# Antibody recognition of a phosphotransferase EIIB domain

The target is the EIIB type-1 domain of the N-acetylmuramic acid-specific EIIBC component of the *Shigella dysenteriae* serotype 1 phosphotransferase system. Its binding site combines short helices, adjoining loops and exposed strand residues.

Target sequence: MAKEISSELLNTILTRVGGPGNIASCGNCMTRLRLGVHDSSLVDPNIKTLEGVKGVILTSDQVQVVFGPGKAHRATKAMSELLGEAPVQ

Starting antibody Fv: VH: QVQLVQSGAEVKKPGSSVKVSCKASGYTLSDYYTEWVRQAPGQGLEWMGIINVFFEFTDYNQRFKGRVTITADESTSTAYMELSSLRSEDTAVYYCARLQTTGGIFFDLWGQGTLVTVSS VL: DIVMTQTPLSLSVTPGQPASISCRSSQSLLLDNGYTYLHWYLQKPGQSPQLLIYEISNRASGVPDRFSGSGSGTDFTLKISRVEAEDVGVYYCMQIRRKLRTFGQGTKLEIK

The predicted pose of the binder on its target:
């Protein structure tokens, strides 16, 4: 049985990236959840320790959470539902 | 003991560069942002820039863009700030500080400061 | 850039009396996430700055309850209900908004 991306993990990620109000957009690529952020310095480096997170990339306006193949789309969909927004590609 | 220890005071000539070190003890450098702030004699505090080595992230106050380079070496748990093309108005105490990002966003730890004097 | 303006720049207080320091920002510090990262630091003579109040009104660990912060938007206040000799130094407000960190000019508190 494939491991699911839990709502607990996604809520923790959301907290570690500065909360819902810091999120400007939500999308993905093949392996990564892509969150546009208003202030990248609110992203907590401890996000790297979360189970199921294979990596984290931070730029001046985006945080990308690496989940690996097949999981990024589900993570994006679930995160968009938490945020009440449609995913951005 | 959790602390930031900076390199000693320096006297520099105009046009030269200075590189100040900031050694972190009692915690993992990559778990936090490290930021640089300076204070000219009798003046207030001025933010210079930020680094996190895990994210490979740096950013600078645009007032200093082009003259400031912030780096870090995880193996020695040390951050560095280099200021080039020094002028007399760069005479200041330079601080490193740790940004807390868990449970709030603020500077929770400061180095002791490094006096850099720029004179002809 | 966001300018942080403190008043007064200097304050002389009899021990036991209250003190109040104002900090005004040139733009609202209320972020889209609902937070305001407005902080107060104290720099005692010969020392590095130390955190007093974070996010408008939260006292840092070990800070006496005679220190309090309040405000919103562009106007913020630090109050000391009863000034003690150990409170001497320079008080700075500081903001974090997006990629910027800005300090006020500082308010020097002295005991008369």
């Amino acid at each position: 049985m494939a491991k699911e991306i839990s709502s607990e993990l996604l809520n923790t990620i959301l907290t570690r990236v500065g909360g819902p109000g810091n999120i400007a957009s939500c999308g993905n690529c093949m392996t990564r959840l892509r969150l546009g952020v208003h202030d990248s310095s609110l992203v907590d480096p401890n996000i790297k320790t979360l189970e199921g997170v294979k990596g984290v990339i931070l730029t001046s306006d985006q945080v990308q959470v690496v989940f690996g193949p097949g999981k990024a789309h589900r993570a994006t969909k679930a995160m968009s539902e938490l945020l009440g927004e449609a995913p951005v590609q | 003991q959790v602390q930031l220890v900076q390199s000693g005071a320096e006297v520099k000539k105009p046009g030269s560069s200075v590189k100040v070190s900031c050694k972190a003890s009692g915690y993992t450098l990559s778990d936090y942002y490290t930021e640089w702030v300076r204070q000219a004699p009798g003046q207030g505090l001025e933010w210079m820039g930020i680094i996190n080595v895990f994210f490979e992230f740096t950013d600078y106050n645009q007032r200093f863009k082009g003259r400031v380079t912030i780096t870090a070496d995880e193996s020695t748990s040390t951050a560095y700030m280099e200021l080039s093309s020094l002028r007399s108005e760069d005479t200041a105490v330079y601080y490193c500080a740790r940004l807390q990002t868990t449970g709030g966003i603020f500077f929770d730890l400061w180095g002791q400061g490094t006096l850099v004097t720029v004179s002809s | 850039d966001i300018v942080m303006t403190q008043t007064p720049l200097s304050l002389s207080v009899t021990p036991g009396q209250p003190a109040s320091i104002s900090c005004r920002s040139s733009q609202s510090l209320l972020l889209d996430n609902g937070y305001t990262y407005l902080h107060w630091y104290l720099q005692k003579p010969g020392q590095s700055p130390q955190l007093l109040i974070y996010e408008i009104s939260n006292r840092a660990s070990g800070v006496p309850d005679r220190f309090s912060g309040s405000g919103s938007g562009t106007d913020f206040t630090l109050k000391i209900s009863r000034v003690e000799a150990e409170d001497v130094g320079v008080y700075y407000c500081m903001q974090i908004r997006r990629k910027l960190r800005t300090f006020g000019q500082g308010t020097k508190l002295e005991i008369k």

HC and LC denote the binder's heavy and light chains, each numbered sequentially. All structures and binding effects here are computed, and none of these antibodies has been made or assayed.

## Heavy-chain loops along the target's S41–K48 segment

HC L99R, in CDR-H3, gives a large predicted gain and becomes the incumbent. Leucine only grazes target S41, whereas arginine hydrogen-bonds to its backbone. The longer side chain probably helps by delivering a donor to a polar group that leucine cannot satisfy.

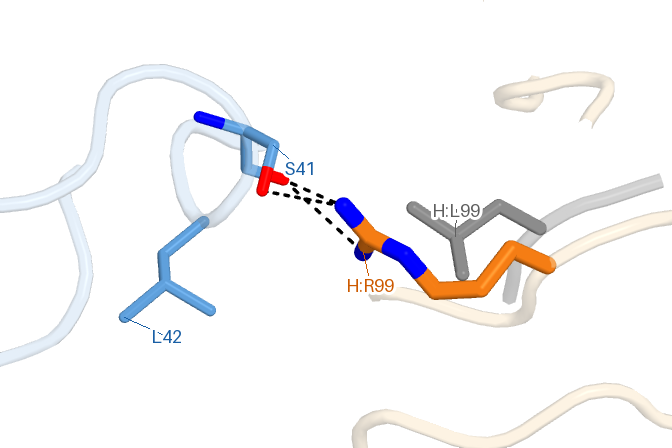
HC L99R beside target S41 and L42, with the old side chain gray, the new one orange and target residues blue. Here and below, any dashes link polar atoms that lie close in one sampled model; the text goes by what most predictions agree on, which may be fewer bonds.

HC I50Y, in CDR-H2, is expected to hurt greatly. Tyrosine rests against target S41, which isoleucine scarcely reaches, but HC F57 loses target S40 and S41, and HC Y33 loses target P45. The added ring appears to displace its aromatic neighbours.

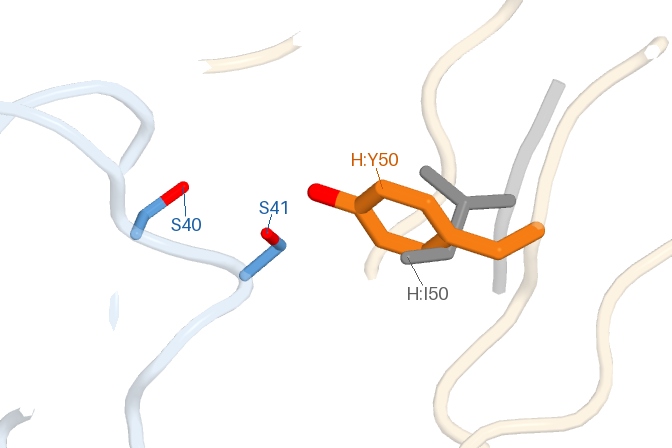
HC I50Y beside target S40 and S41.

With HC F54D/LC Y37V, in CDR-H2 and CDR-L1, predicted binding is sharply reduced. Aspartate forms a salt bridge with target K48 but gives up the ring's contact with target P45, while valine loses the tyrosine's contact with target L42. Either loss of nonpolar packing could be responsible.

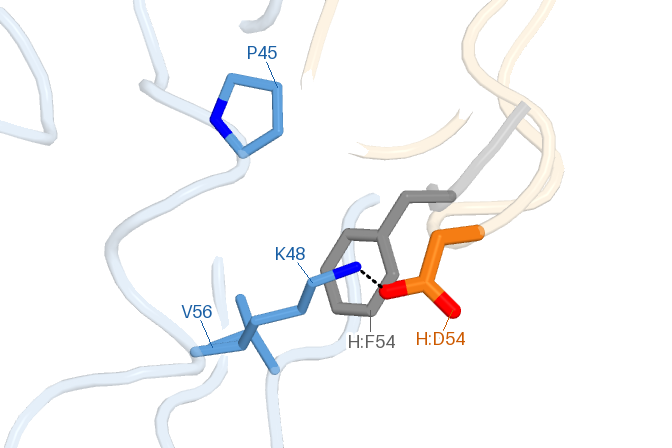
HC F54D with target P45, K48 and V56.

HC T102N, in CDR-H3, leaves predicted binding essentially unchanged and is not retained. Threonine hydrogen-bonds to target D44 and N46, while asparagine merely brushes D44. Those bonds may contribute little, or new ones from LC R98 may compensate.

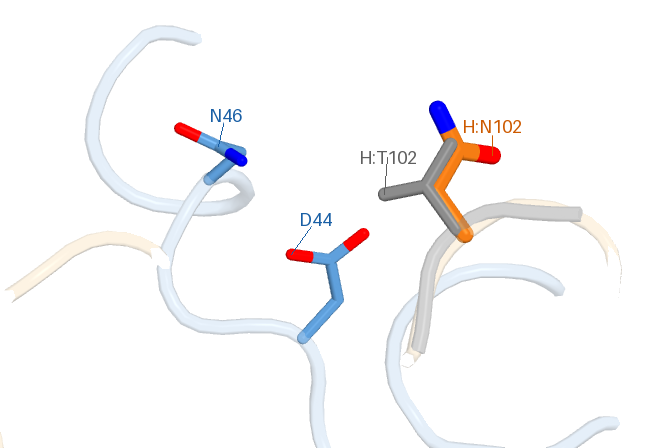
HC T102N with target D44 and N46.

The adjacent change, HC T101N, is also predicted to be neutral, so threonine stays. Asparagine keeps the contact with target D44 and adds a hydrogen bond, which perhaps only replaces one to water.

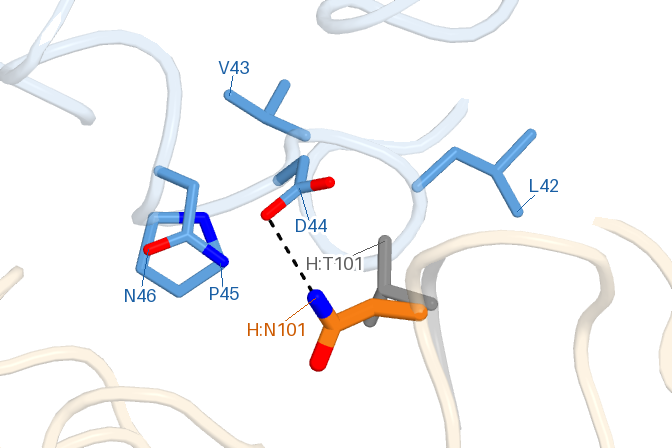
HC T101N along target L42 through N46.

## CDR-L1 and the glycine-rich turn

LC D32S is expected to help and is carried forward. Aspartate makes little contact with target G21, whereas serine hydrogen-bonds to its backbone. Glycine leaves the main chain accessible, which plausibly suits a small hydroxyl group.

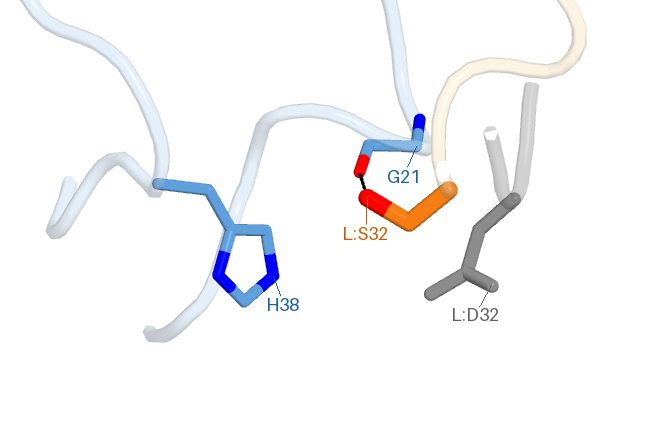
LC D32S near target G21 and H38.

LC L31R/N33D brings a further predicted gain, making this variant the incumbent. Arginine bonds to the backbone of target G18, where leucine has no lasting contact. Aspartate extends the asparagine's contact with target G21 to P20 and bonds to the G21 backbone, as LC S32 loses its own bond there. Better pairing with the turn's main chain is a likely explanation, though neither change can be credited alone.

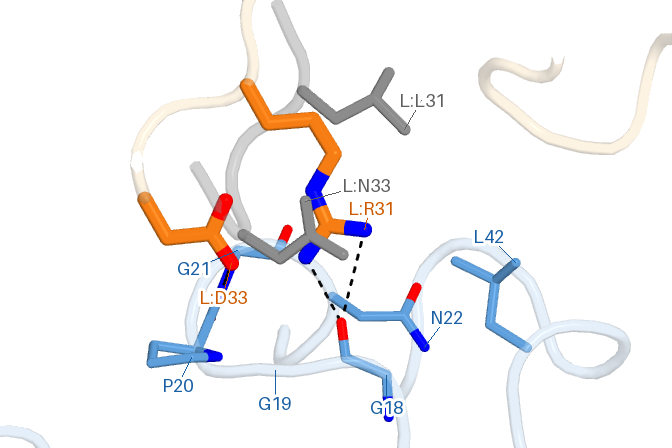
LC L31R/N33D near target G18 through N22 and L42, with the old binder superimposed on the new pose.

For LC D33G, predicted binding is about the same, and aspartate is kept. The side-chain contacts with target P20 and G21 vanish, as does the LC R31 bond to target G18. New main-chain bonds from LC G33 and G34 to target Q89 may offset these losses.

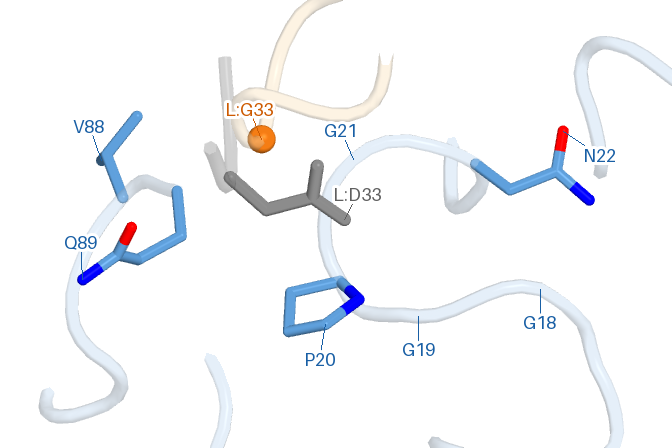
LC D33G with target G18 through N22, V88 and Q89.

The LC R31E/D33N variant is expected to be a weaker binder. Glutamate cannot donate the arginine's bond to target G18 and places a negative charge near target D39. Asparagine bonds to that glycine instead, but loses target P20 and the bond to target G21. Repulsion is a plausible cause, although the two changes are not separated.

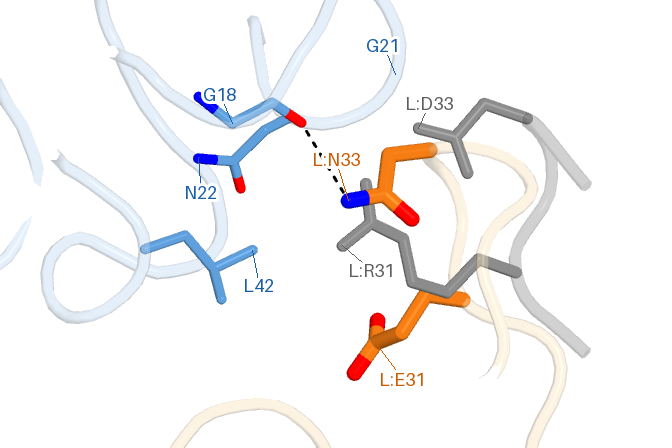
LC R31E/D33N near target G18, G21, N22 and L42, with the old binder superimposed on the new pose.

HC F54D/LC D33I produces a large predicted loss. The new aspartate again trades ring packing for a salt bridge to target K48, while HC D31 loses its own bridge to that lysine. Isoleucine touches target P20 but cannot hydrogen-bond to target G21. Both variants containing HC F54D fare badly, which implicates that change without isolating it.

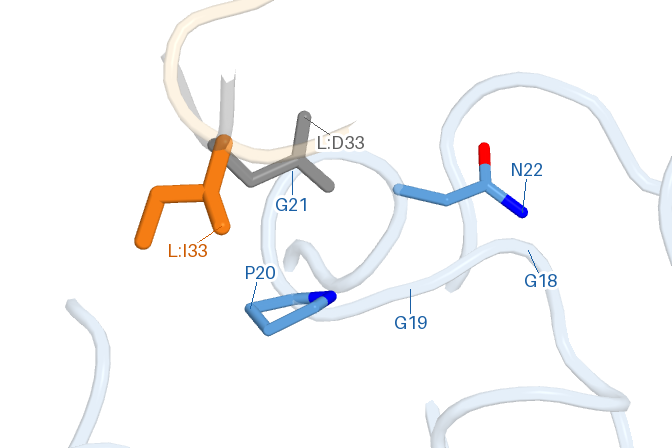
LC D33I beside target G18 through N22.

## Acidic side chains in CDR-H1 and CDR-L1

HC D31F, in CDR-H1, is expected neither to help nor to hurt, and is not adopted. The salt bridge to target K48 gives way to ring contacts with target N46, K48 and T49, and HC S30 gains a bond to the lysine. These interactions seem to substitute for the charge pair.

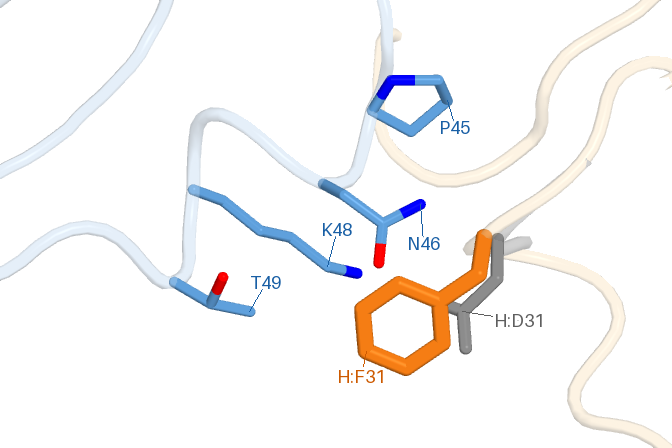
HC D31F with target P45, N46, K48 and T49.

Predicted binding is reduced by LC D33Y. Tyrosine retains target P20 but loses the aspartate's packing and hydrogen bond at target G21. The ring probably fits the turn poorly, despite new contacts from LC Y35 to target T15 and G18.

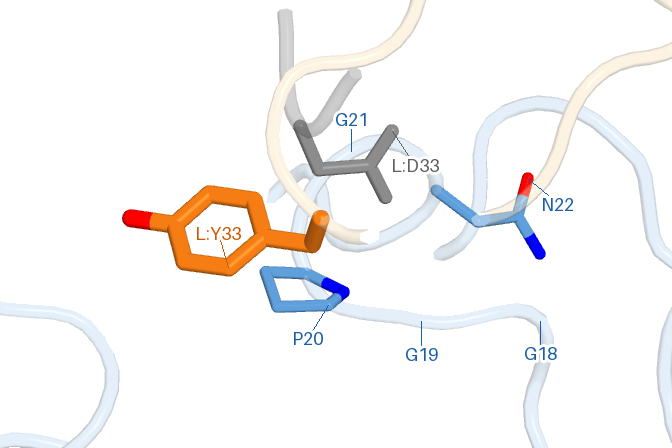
LC D33Y beside target G18 through N22.

LC D33H is likewise expected to hurt. Histidine keeps only the contact with target P20, and LC R31 shifts its hydrogen bond from target G18 to G21. Since glycine is tolerated here, bulk explains the two ring variants better than the missing charge does.

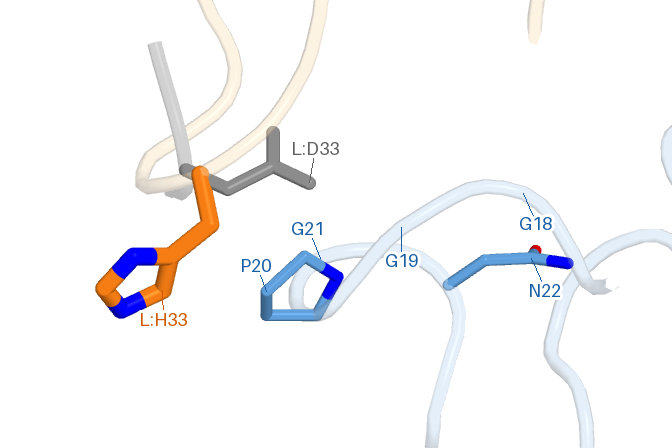
LC D33H beside target G18 through N22.

## CDR-H2 and the helix–strand surface

HC F54E/F55I gives a severe predicted loss. In the incumbent, HC F54 lies against target P45 and K48, and HC F55 covers target V43, D44, P45, V56 and L58. The variant cannot be placed reliably on the target, so its contacts are unknown. Removing both rings from a largely nonpolar patch is the likely cause.

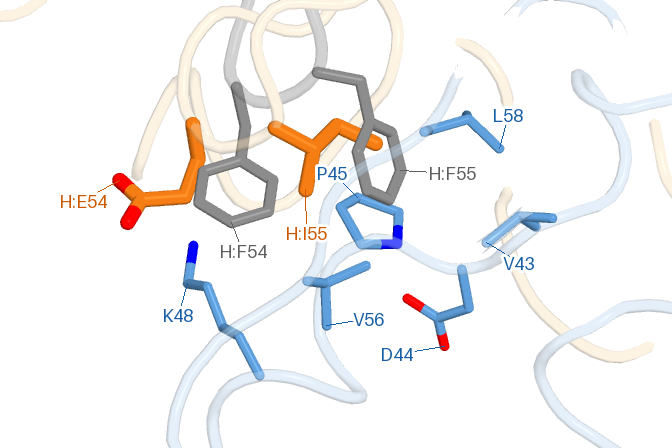
HC F54E/F55I with target V43, D44, P45, K48, V56 and L58.

The HC F57S variant is expected to be a much weaker binder. Phenylalanine spans target S40, S41 and L58, whereas serine only skims L58. Contacts also disappear at HC D31, HC Y33 and LC Y37, suggesting that the ring helps to seat the wider interface.

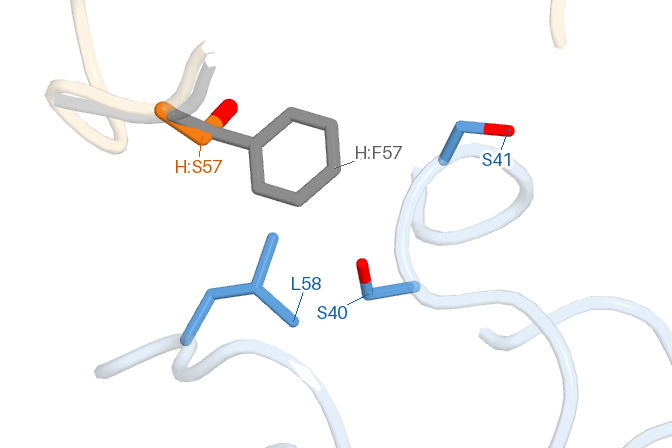
HC F57S with target S40, S41 and L58.

HC I50T carries a slight predicted loss. Both side chains make only marginal contact with target S41, so direct interactions do not explain it. The effect may be indirect, as HC Y33 loses target P45 and LC Y37 loses target L42.

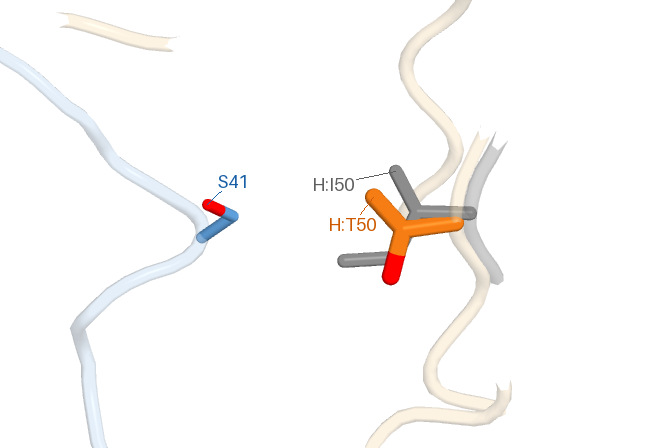
HC I50T beside target S41.

## The interface as a whole

The best design combines HC L99R with LC L31R/D32S/N33D. It is expected to be a much stronger binder than the starting antibody, and its interface is modelled with confidence.

Final sequence: VH: QVQLVQSGAEVKKPGSSVKVSCKASGYTLSDYYTEWVRQAPGQGLEWMGIINVFFEFTDYNQRFKGRVTITADESTSTAYMELSSLRSEDTAVYYCARRQTTGGIFFDLWGQGTLVTVSS VL: DIVMTQTPLSLSVTPGQPASISCRSSQSLLRSDGYTYLHWYLQKPGQSPQLLIYEISNRASGVPDRFSGSGSGTDFTLKISRVEAEDVGVYYCMQIRRKLRTFGQGTKLEIK

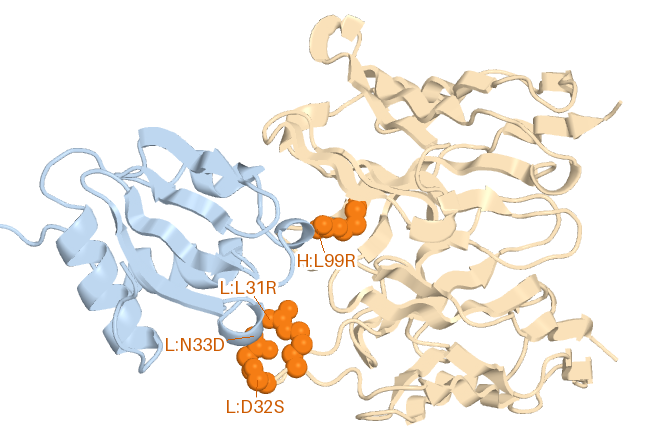
The final complex, with the target pale blue, the binder pale orange and side chains that differ from the start as orange spheres.

The predictions favor an aromatic core, with HC F54, F55 and F57 covering the surface around target P45, V56 and L58. HC F57 is supported by a single change, the other two only by combined ones. HC Y33 lies along target S40–P45, and HC I105 and LC Y37 meet target L42, although none of these three is varied alone.

Around this core, the predictions favor polar side chains that reach exposed target backbone, most clearly arginine at HC 99 for target S41. At the glycine-rich turn they prefer serine at LC 32, with arginine at LC 31 paired with aspartate at LC 33. HC 31 tolerates phenylalanine, and HC 101 and 102 tolerate asparagine, without predicted benefit.

They disfavor rings at LC 33, tyrosine or, mildly, threonine at HC 50, and variants that strip the CDR-H2 aromatics, even where a salt bridge to target K48 is gained. Less certainly, they also argue against an acidic side chain at LC 31, close to target D39.